Designing an antibody against a glutaredoxin domain

A tyrosine, on a loop just ahead of a pair of closely spaced cysteines, was the landmark of this site. The target was a eukaryotic glutaredoxin domain-containing protein, and the binder was an antibody Fv. All structures and outcomes here were computed rather than measured, and real binding may differ.

Target sequence: MGDCFSSGGGGEGSSGVSKEDAKKLVDDEIAGNKVVVFSKSYCPHCKKAKAALDSIGVEYKVIELDGRGDCDTIQDYLNQLTGARTVPRVFIDGKCIGGGSETVALKNSGELQKMIASTNPLPTKVEGAEEEGGGGGGGLHHD

Starting design: VH: QITLKESGPTLVKPTQTLTLTCTFSGFSSDDDVDDDSWIRQPPGKALEWLALIDYNDKKSNNPSLKSRLTVTKDTSKNQVVLTMTNMDPVDTATYYCARLDFDDPKEYWGQGTLVTVSS VL: DIQMTQSPSSLSTSVGDRVTITCRASQGIYDALAWYQQKPGKAPKLLIYEASRLQSGVASRFSGSGSGTDFTFTISSLQPEDVATYFCQQDRLGTYTFGQGTKLEIK

Structure prediction before any mutation:
């Protein structure tokens, strides 16, 4: 389980970092991509999750939080959304499957492969789940 | 028993190309995921990272040595190979291979091999 | 390029003493910092990764702390087998830079 310290290095923090912008970024990424990994580039647990996905040939979107000024705000929202602040946070069809250990366990059992192959999208943003309105932040995609 | 062993020449002449092989033994699973690195240490001096090859064969080289280094991996032989061109006496060092296994995580090192570059 | 500066360069102290070694990065690296032990004639051994996490099997007297640019490595009670040179290493964004090392001896 990987932890991150508050605010990104490089001193680009702003007292006005918007929770609404972080929520929109996260919600847009998990809705727009089959598989999303929120990650830190140096974290072995994040590498473990990525390796599990790579081993079965899955294309996935990586959001590297250690390169962002809004790292803490995104992790706070991920905590609210999933119950865990730590990286990695892995999403398939908009639903969190957990972190590195959970991803590896699903791969070893064969369940990860089934989730990836499924053409039946899980319900996301069902009644009672709200997509945030508007919001300015452009989505930047990372490799 | 898990081991890494560096092999290759121990004496090279200036301008020659060095090829070192790291052989991995005792890793029990095809699903082990890891990053493999080469590091060197001149006698009495600090460690210097040279190159990394990840489990997907993506390569990273020390920028100060970038054009001189090639790293390749042969999973069928459990080997990682470093090639370093245009050797110079300042490249005299002990060369280590290392593997970071992400599972624990745990990092393993070879015993090292001293390479002397002299005319 | 991220430079890593260790302090002190050498240290001589007694069994049972608390040992502190510091490492400073030339720019922020979050907690992307490792500590290594190298005994004479041997390969380095990873002790601590991500600034404060012990590799499994490493004795609990070893610890690390810090984030950003300033990092501290501590041995809570020095043992005879801890005679070694200690290195910090940063690994942010796929770059890897070692400190110069701190040689630890027993009086």
């Amino acid at each position: 389980m990987g932890d991150c310290f508050s605010s990104g290095g490089g001193g680009e923090g702003s007292s006005g970092v918007s929770k609404e912008d972080a929520k929109k970024l996260v919600d847009d990424e998990i809705a727009g991509n089959k598989v999303v990994v929120f990650s830190k580039s140096y974290c072995p647990h994040c590498k473990k999750a990525k390796a599990a996905l790579d081993s079965i040939g899955v294309e996935y979107k990586v959001i590297e939080l250690d390169g962002r000024g809004d790292c803490d705000t995104i992790q706070d929202y991920l905590n609210q959304l999933t119950g865990a602040r730590t990286v990695p946070r892995v999403f398939i069809d908009g639903k969190c499957i957990g972190g590195g250990s959970e991803t590896v366990a699903l791969k070893n059992s064969g369940e990860l492969q089934k989730m990836i192959a499924s053409t039946n999208p899980l319900p996301t943003k069902v009644e009672g789940a709200e997509e945030e309105g508007g919001g300015g932040g452009g989505g930047l995609h990372h490799d | 028993q898990i081991t890494l062993k560096e092999s290759g020449p121990t004496l090279v002449k200036p301008t020659q190309t060095l090829t070192l092989t790291c052989t991995f033994s005792g890793f029990s699973s095809d699903d082990d995921v890891d990053d493999d690195s080469w590091i060197r240490q001149p006698p009495g001096k600090a460690l210097e990272w040279l190159a990394l090859i990840d489990y997907n064969d993506k390569k990273s080289n020390n920028p100060s040595l970038k054009s001189r280094l090639t790293v390749t991996k042969d999973t069928s032989k459990n080997q990682v190979v470093l090639t370093m061109t245009n050797m110079d006496p300042v490249d005299t060092a002990t060369y280590y291979c290392a593997r970071l296994d992400f599972d624990d995580p745990k990092e393993y090192w070879g015993q090292g091999t001293l390479v002397t570059v002299s005319s | 390029d991220i430079q890593m500066t260790q302090s002190p360069s050498s240290l001589s102290t007694s069994v049972g003493d608390r040992v502190t070694i510091t490492c400073r990065a030339s720019q922020g690296i979050y907690d992307a910092l490792a500590w290594y032990q190298q005994k004479p004639g041997k390969a380095p051994k990873l002790l601590i990764y991500e600034a404060s996490r012990l590799q499994s099997g490493v004795a609990s007297r070893f610890s690390g702390s810090g984030s950003g640019t300033d990092f501290t490595f501590t041995i809570s009670s020095l043992q005879p087998e801890d005679v070694a040179t200690y290195f910090c290493q940063q690994d942010r964004l796929g770059t890897y830079t070692f400190g110069q090392g701190t040689k630890l001896e027993i009086k």

HC and LC mark the antibody's heavy and light chains, each numbered sequentially; residues without a chain label belong to the target. At the start, LC D31, LC A32 and LC E50 surrounded the tyrosine, Y42, while LC Y49 and HC P105 rested against P44. The heavy chain followed the adjoining helix, with HC D35 and HC F102 at K47, and HC Y55 and HC N56 at D54. Each candidate was compared with the best design so far, called the reference.

1. LC Y30D + LC D31K was predicted to bind better. In CDR-L1, LC Y30 had lain against G8, G9 and D66 and hydrogen-bonded to the D66 backbone. The aspartate formed a salt bridge with K40 and a hydrogen bond to Y42. LC K31 gave up its predecessor's hydrogen bond to Y42 but leaned on F5 and Y42. Charge pairing with K40 plausibly helped, although the replacements were not separated. This candidate became the reference.

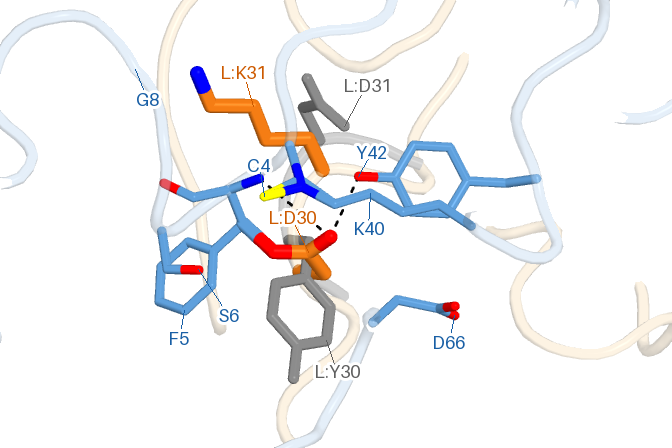
LC Y30D + LC D31K near F5, K40, Y42 and D66, with old side chains gray, new ones orange and target residues blue. Throughout, dashed lines are the polar contacts of just the one model drawn; the text follows the consensus of the predictions, so the two can differ.

2. HC F102R + LC D91E gave a large predicted loss. The CDR-H3 phenylalanine had rested on K47 and K48, while LC D91 only grazed Y42. The candidate could not be placed reliably, so its contacts were unknown. Arginine beside these lysines may have been repelled. The reference stood.

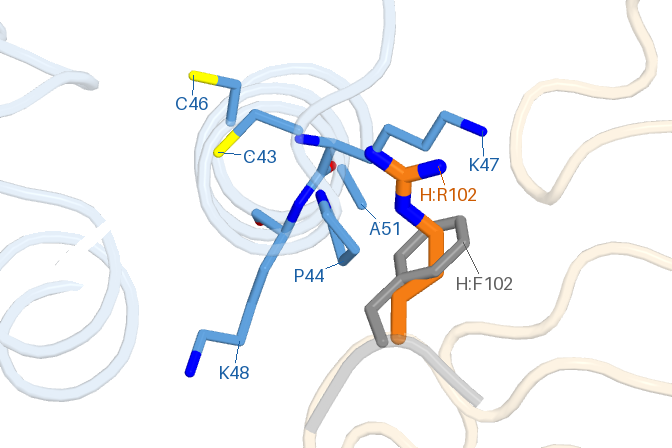
HC F102R laid onto the earlier pose, near P44, K47 and K48.

3. With HC P105I + LC R53T + LC T95P, predicted binding was improved. The isoleucine kept the contact with P44 and also reached H45. LC T53, like the arginine before it, only brushed the target's N-terminus, and LC position 95 had no lasting contact in either form. The antibody shifted, parting HC F102 from K48 and LC L93 from S41. More hydrophobic cover at the start of the helix was one possible cause of the gain. All three replacements were carried forward.

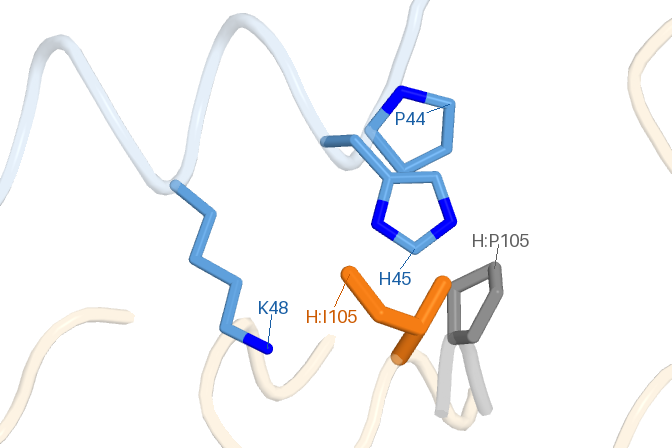
HC P105I beside P44, H45 and K48.

4. LC D30L + LC D91M was predicted to be strongly deleterious. LC D30 had been pairing with K40 and hydrogen-bonding to Y42 and the F5 backbone. Leucine, whose side chain can do neither, merely lay against D3, Y42 and D66 in a shifted pose, and LC M91 lost the faint contact with Y42. The missing polar bonds probably contributed, and neither replacement was kept.

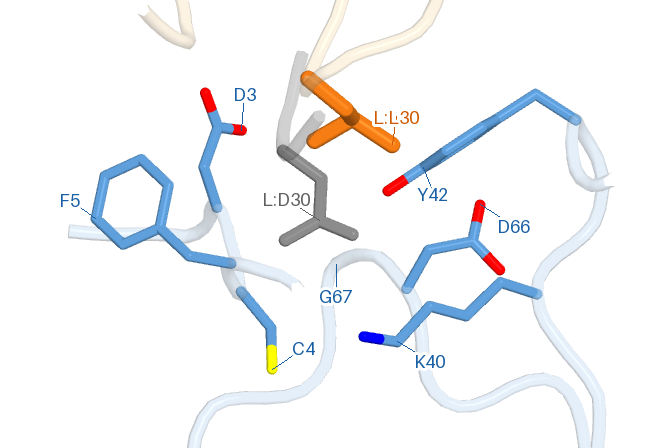
LC D30L among D3, F5, K40, Y42 and D66.

5. HC Y55R + HC F102W + LC D91V was expected to hurt. In CDR-H2, the tyrosine had covered A51 and D54 and hydrogen-bonded to D54; arginine offered only a salt bridge to D54. The tryptophan touched P44 as well as K47, LC V91 stayed at the fringe of Y42, and the pose moved. A charge pair may have been a poor substitute for a fitted ring. The reference was retained.

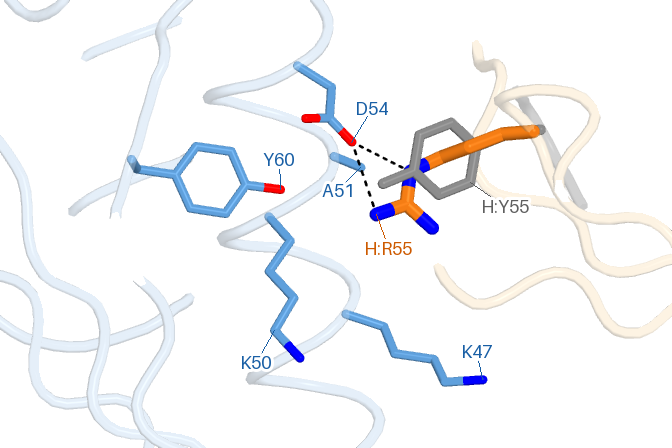
HC Y55R near K50, A51 and D54.

6. LC D30Y + LC K31D left predicted binding about unchanged. Restoring the starting residues removed salt bridges to K40 and D3, but LC Y30 hydrogen-bonded to the G67 backbone and LC D31 to Y42. LC R92 took over from LC E50 against Y42, and HC F102 reached P44. These contacts may have compensated, so the first candidate's advantage seemed to depend on its surroundings. The reference kept LC D30 and LC K31.

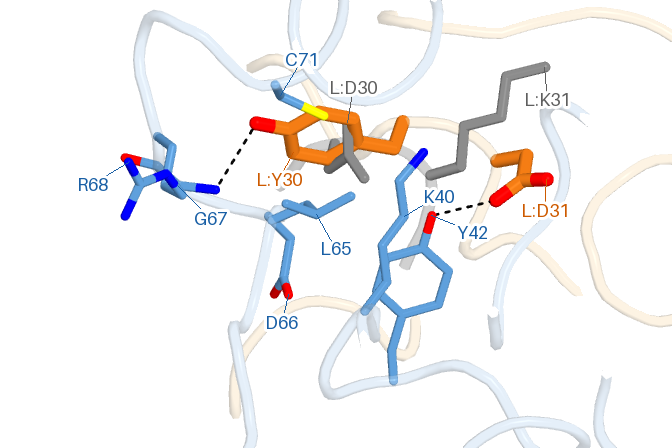
LC D30Y + LC K31D with K40, Y42, D66 and G67.

7. LC D30Y + LC T53V was predicted to bind far worse. Tyrosine lay against Y42, D66 and G67 without any of the aspartate's polar bonds, and valine lost a marginal contact with M1. As the pose changed, LC R92 also lost its salt bridge to D66. Since the same tyrosine had been tolerated beside LC D31, its effect may have depended on its neighbor, though the valine could not be excluded. The candidate was dropped.

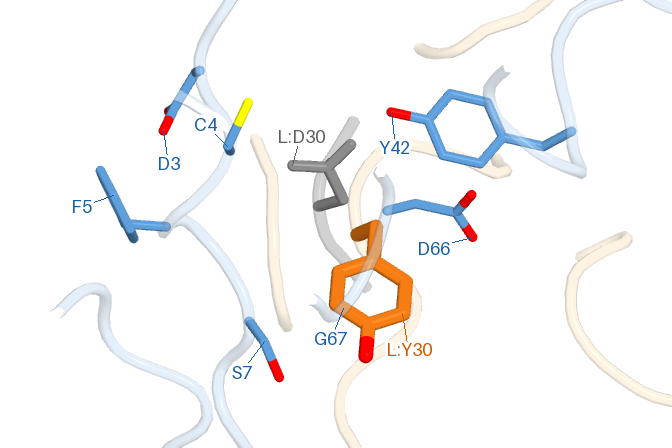
LC D30Y near F5, Y42, D66 and G67.

8. For LC D30V + LC Y49L, predicted binding was sharply reduced. Valine still touched F5 and Y42 in a shifted pose, but the hydrogen bonds and the K40 salt bridge were gone. The framework leucine met P44, as the tyrosine had. Together with candidate 4, this suggested that an aliphatic side chain was insufficient at LC position 30. Nothing was carried forward.

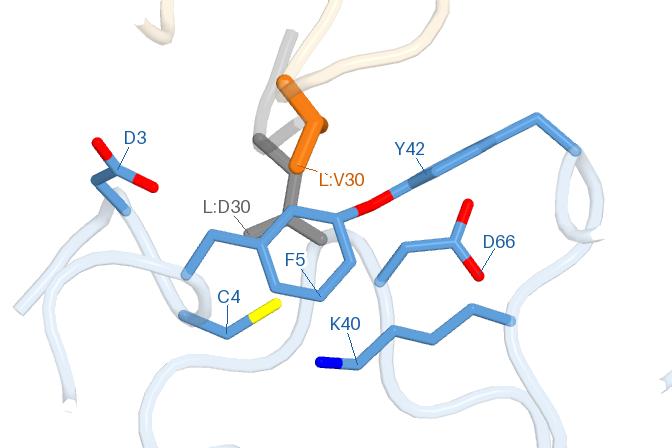
LC D30V beside F5, K40 and Y42.

9. LC D30Y + LC K31D + LC A32R brought a large predicted loss. No dependable arrangement of the complex emerged. The only difference from the neutral candidate 6 was LC A32R, which singled out the arginine. Alanine had sat directly against Y42, probably leaving no room for a long, charged side chain. The reference stayed in place.

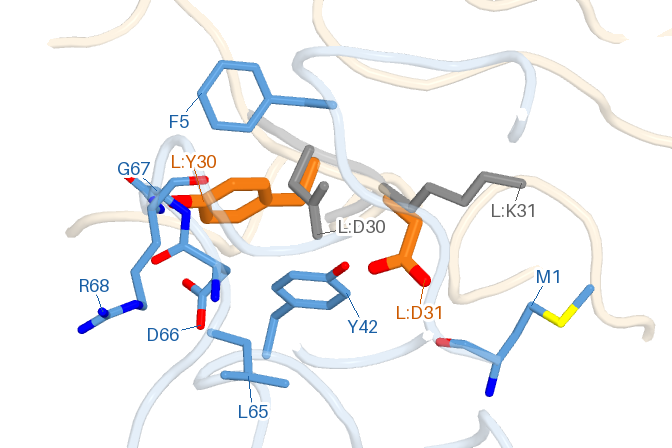
LC D30Y + LC K31D laid onto the earlier pose, near Y42, D66 and G67.

10. HC D35E + HC F102L was predicted to be beneficial. The CDR-H1 aspartate had scarcely reached K47 in the reference. Glutamate, longer by one methylene, lay along that lysine and formed a salt bridge, while leucine preserved the phenylalanine's contact with K47 as the pose adjusted. Lysine offers both a charged tip and a hydrocarbon stem, and this pair seemed to suit both. The candidate became the reference.

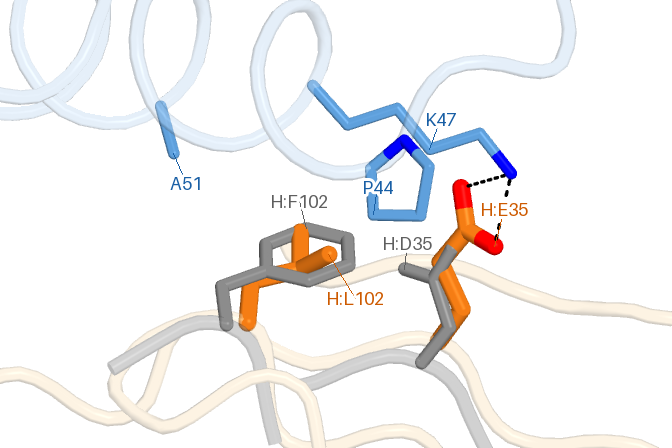
HC D35E + HC F102L with P44, K47 and A51.

11. LC A32G + LC D91L was expected to help. Glycine loosened the alanine's contact with Y42, and the CDR-L3 leucine, like the aspartate, only skimmed that ring. The antibody resettled, bringing LC D30 snugly against K40. The direct contacts explained little; extra room or the removal of a charge near Y42 might have mattered. Both replacements entered the reference.

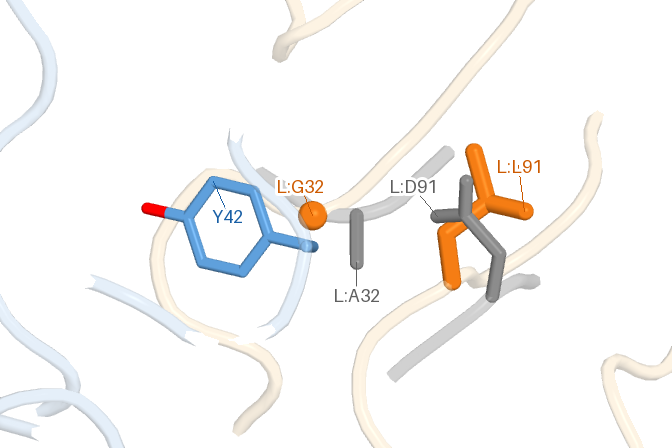
LC A32G + LC D91L around Y42.

12. LC K31N + LC E50W was predicted to bind worse. LC K31 had rested on Y42 and bonded to it through its own backbone, whereas asparagine only brushed G2. Tryptophan kept the glutamate's contacts with Y42, C43 and P44 and added H45. In the altered pose HC D103 gained a salt bridge to K107, but heavy-chain hydrogen bonds to K48, A51 and D54 disappeared. The losses apparently outweighed the additions, and the reference stood.

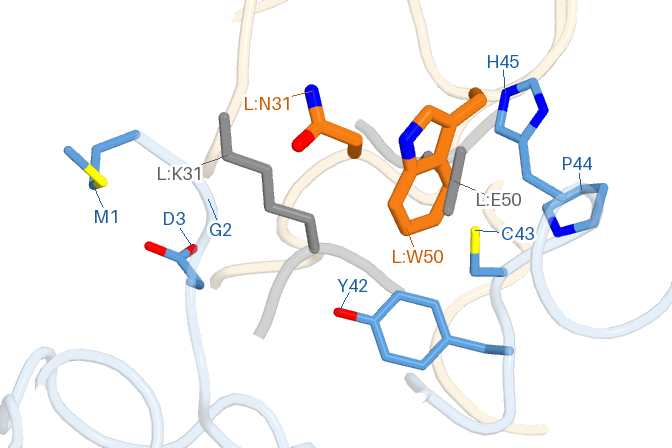
LC K31N + LC E50W near G2, Y42, P44 and H45.

13. HC Y55F + HC I105T reduced predicted binding. Without its hydroxyl, the ring still met A51 but no longer hydrogen-bonded to D54 or the A51 backbone. Threonine stayed on P44. The pose shifted, and HC D103 lost its backbone hydrogen bond to K48. Either the missing hydroxyl or a more polar partner for P44 could have been responsible. Neither replacement was kept.

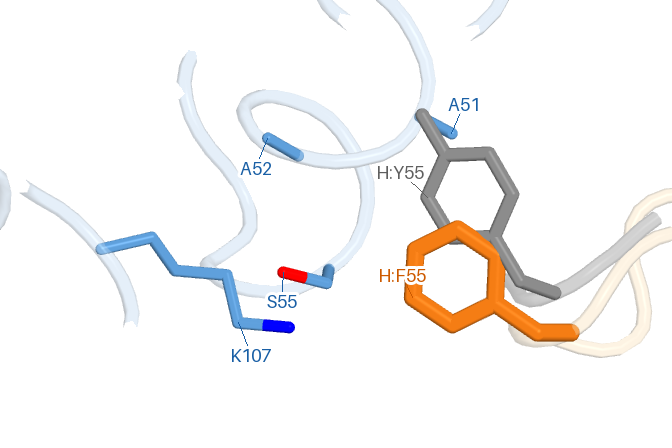
HC Y55F near A51, A52 and S55, with the old binder laid onto the new pose.

14. HC E35D + LC K31D was predicted to be deleterious. The shorter acid kept the salt bridge to K47 but no longer lay along it. LC D31 added a hydrogen bond to Y42, yet in the shifted pose LC D30 lost K40 and came close to the like-charged D66. HC Y55 also lost its bond to the A51 backbone. Poorer charge matching was a plausible cause. The candidate was set aside.

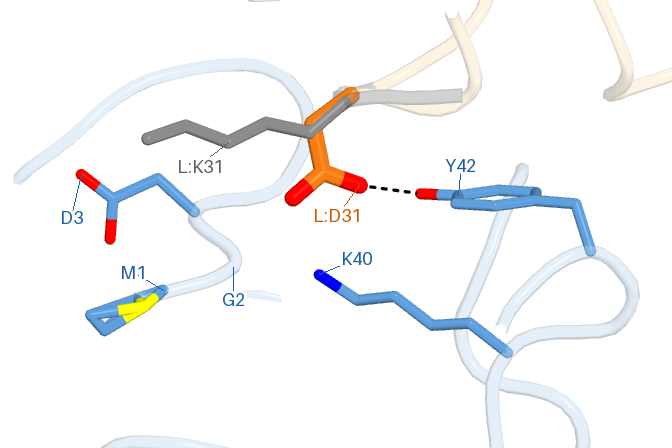
LC K31D with D3, K40 and Y42.

15. HC L102Y + LC Y49M was predicted to be roughly neutral. Leucine had touched P44 and K47; after a shift in pose, the new tyrosine spread over K47, K48 and A51. Methionine maintained the framework contact with P44. Both positions seemed to accept other sizeable uncharged side chains, unless opposite effects cancelled. The reference was unchanged.

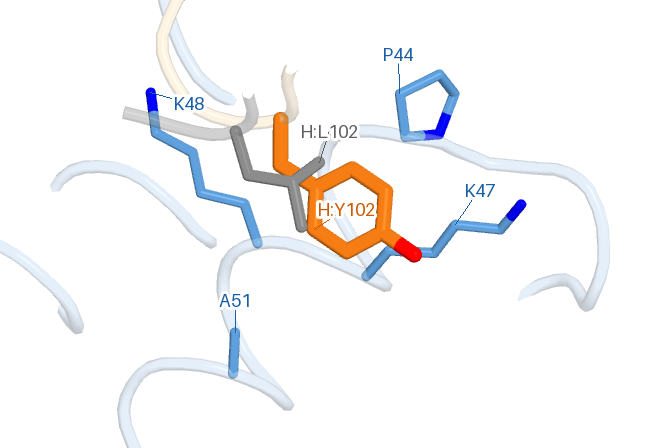
HC L102Y beside P44, K47, K48 and A51.

16. With LC D30Y + LC G32E, predicted binding was greatly reduced. The candidate could not be positioned with any certainty. It lacked the aspartate that had bonded to K40, Y42 and the backbone of C4 and F5, and it put a charged side chain where glycine had left space beside Y42. Either could have hurt, and both were discarded.

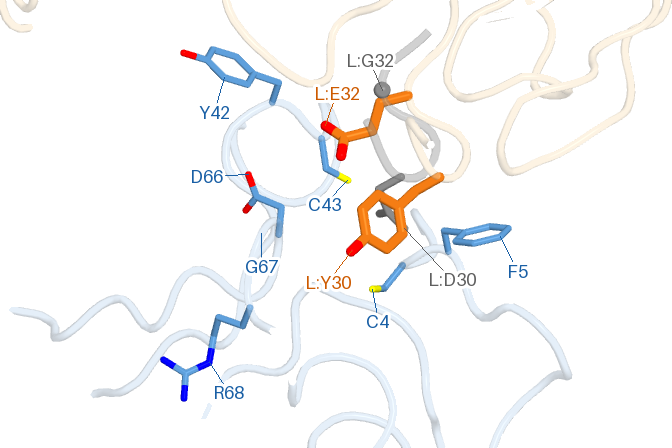
LC D30Y + LC G32E near C4, F5, Y42 and D66.

17. LC D30Y + LC G32R was expected to hurt severely. The aspartate's polar network was again given up, and no trustworthy pose showed what replaced it. Large predicted losses with either charge at LC position 32 suggested crowding or charge burial beside Y42, although the accompanying tyrosine may have contributed. The reference was retained.

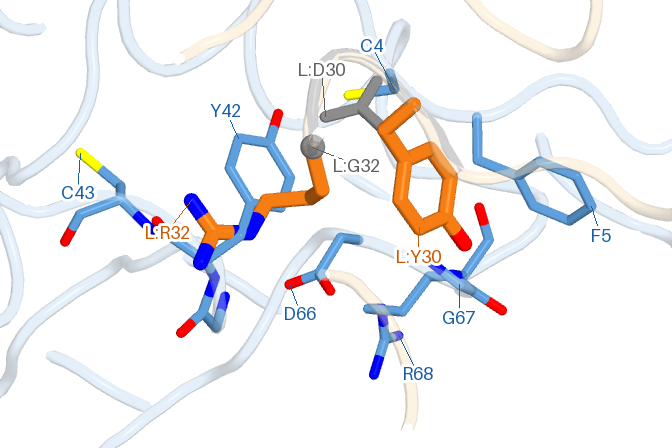
LC D30Y + LC G32R laid onto the earlier pose, near F5, Y42 and D66.

The best design overall was candidate 11, which was predicted to bind far better than the start and had a confidently modelled interface. It carried HC D35E + HC F102L + HC P105I and LC Y30D + LC D31K + LC A32G + LC R53T + LC D91L + LC T95P.

Final design: VH: QITLKESGPTLVKPTQTLTLTCTFSGFSSDDDVDEDSWIRQPPGKALEWLALIDYNDKKSNNPSLKSRLTVTKDTSKNQVVLTMTNMDPVDTATYYCARLDLDDIKEYWGQGTLVTVSS VL: DIQMTQSPSSLSTSVGDRVTITCRASQGIDKGLAWYQQKPGKAPKLLIYEASTLQSGVASRFSGSGSGTDFTFTISSLQPEDVATYFCQQLRLGPYTFGQGTKLEIK

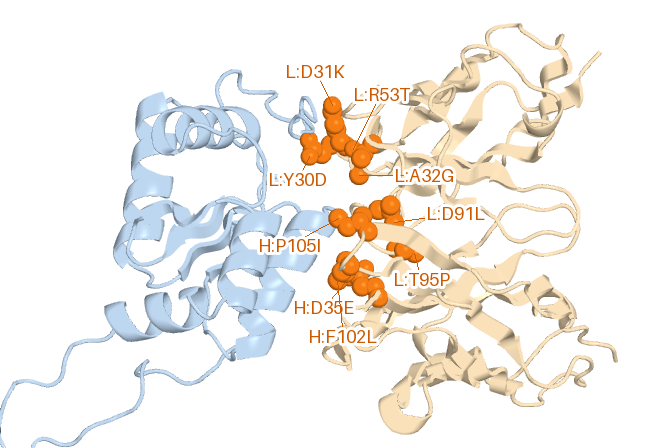
The whole final complex, with the target pale blue, the binder pale orange and side chains that differ from the start as orange spheres.

Because replacements came in groups, most preferences at single positions remained inferences. Around Y42, the predictions favored aspartate at LC position 30 to pair with K40 and accept hydrogen bonds, lysine at LC position 31 to lie against the ring, and a very small residue at LC position 32, best as glycine together with LC L91. LC E50 covered Y42 through P44, and LC R92 paired with D66. Along the helix, they favored HC I105 and LC Y49 against P44, glutamate at HC position 35 and an uncharged leucine or tyrosine at HC position 102 against K47, and the hydrogen-bonding HC Y55 and HC N56 at D54. They disfavored candidates with a long charged residue at LC position 32, an aliphatic one at LC position 30, arginine at HC position 102 beside the target's lysines, or the loss of tyrosine at HC position 55.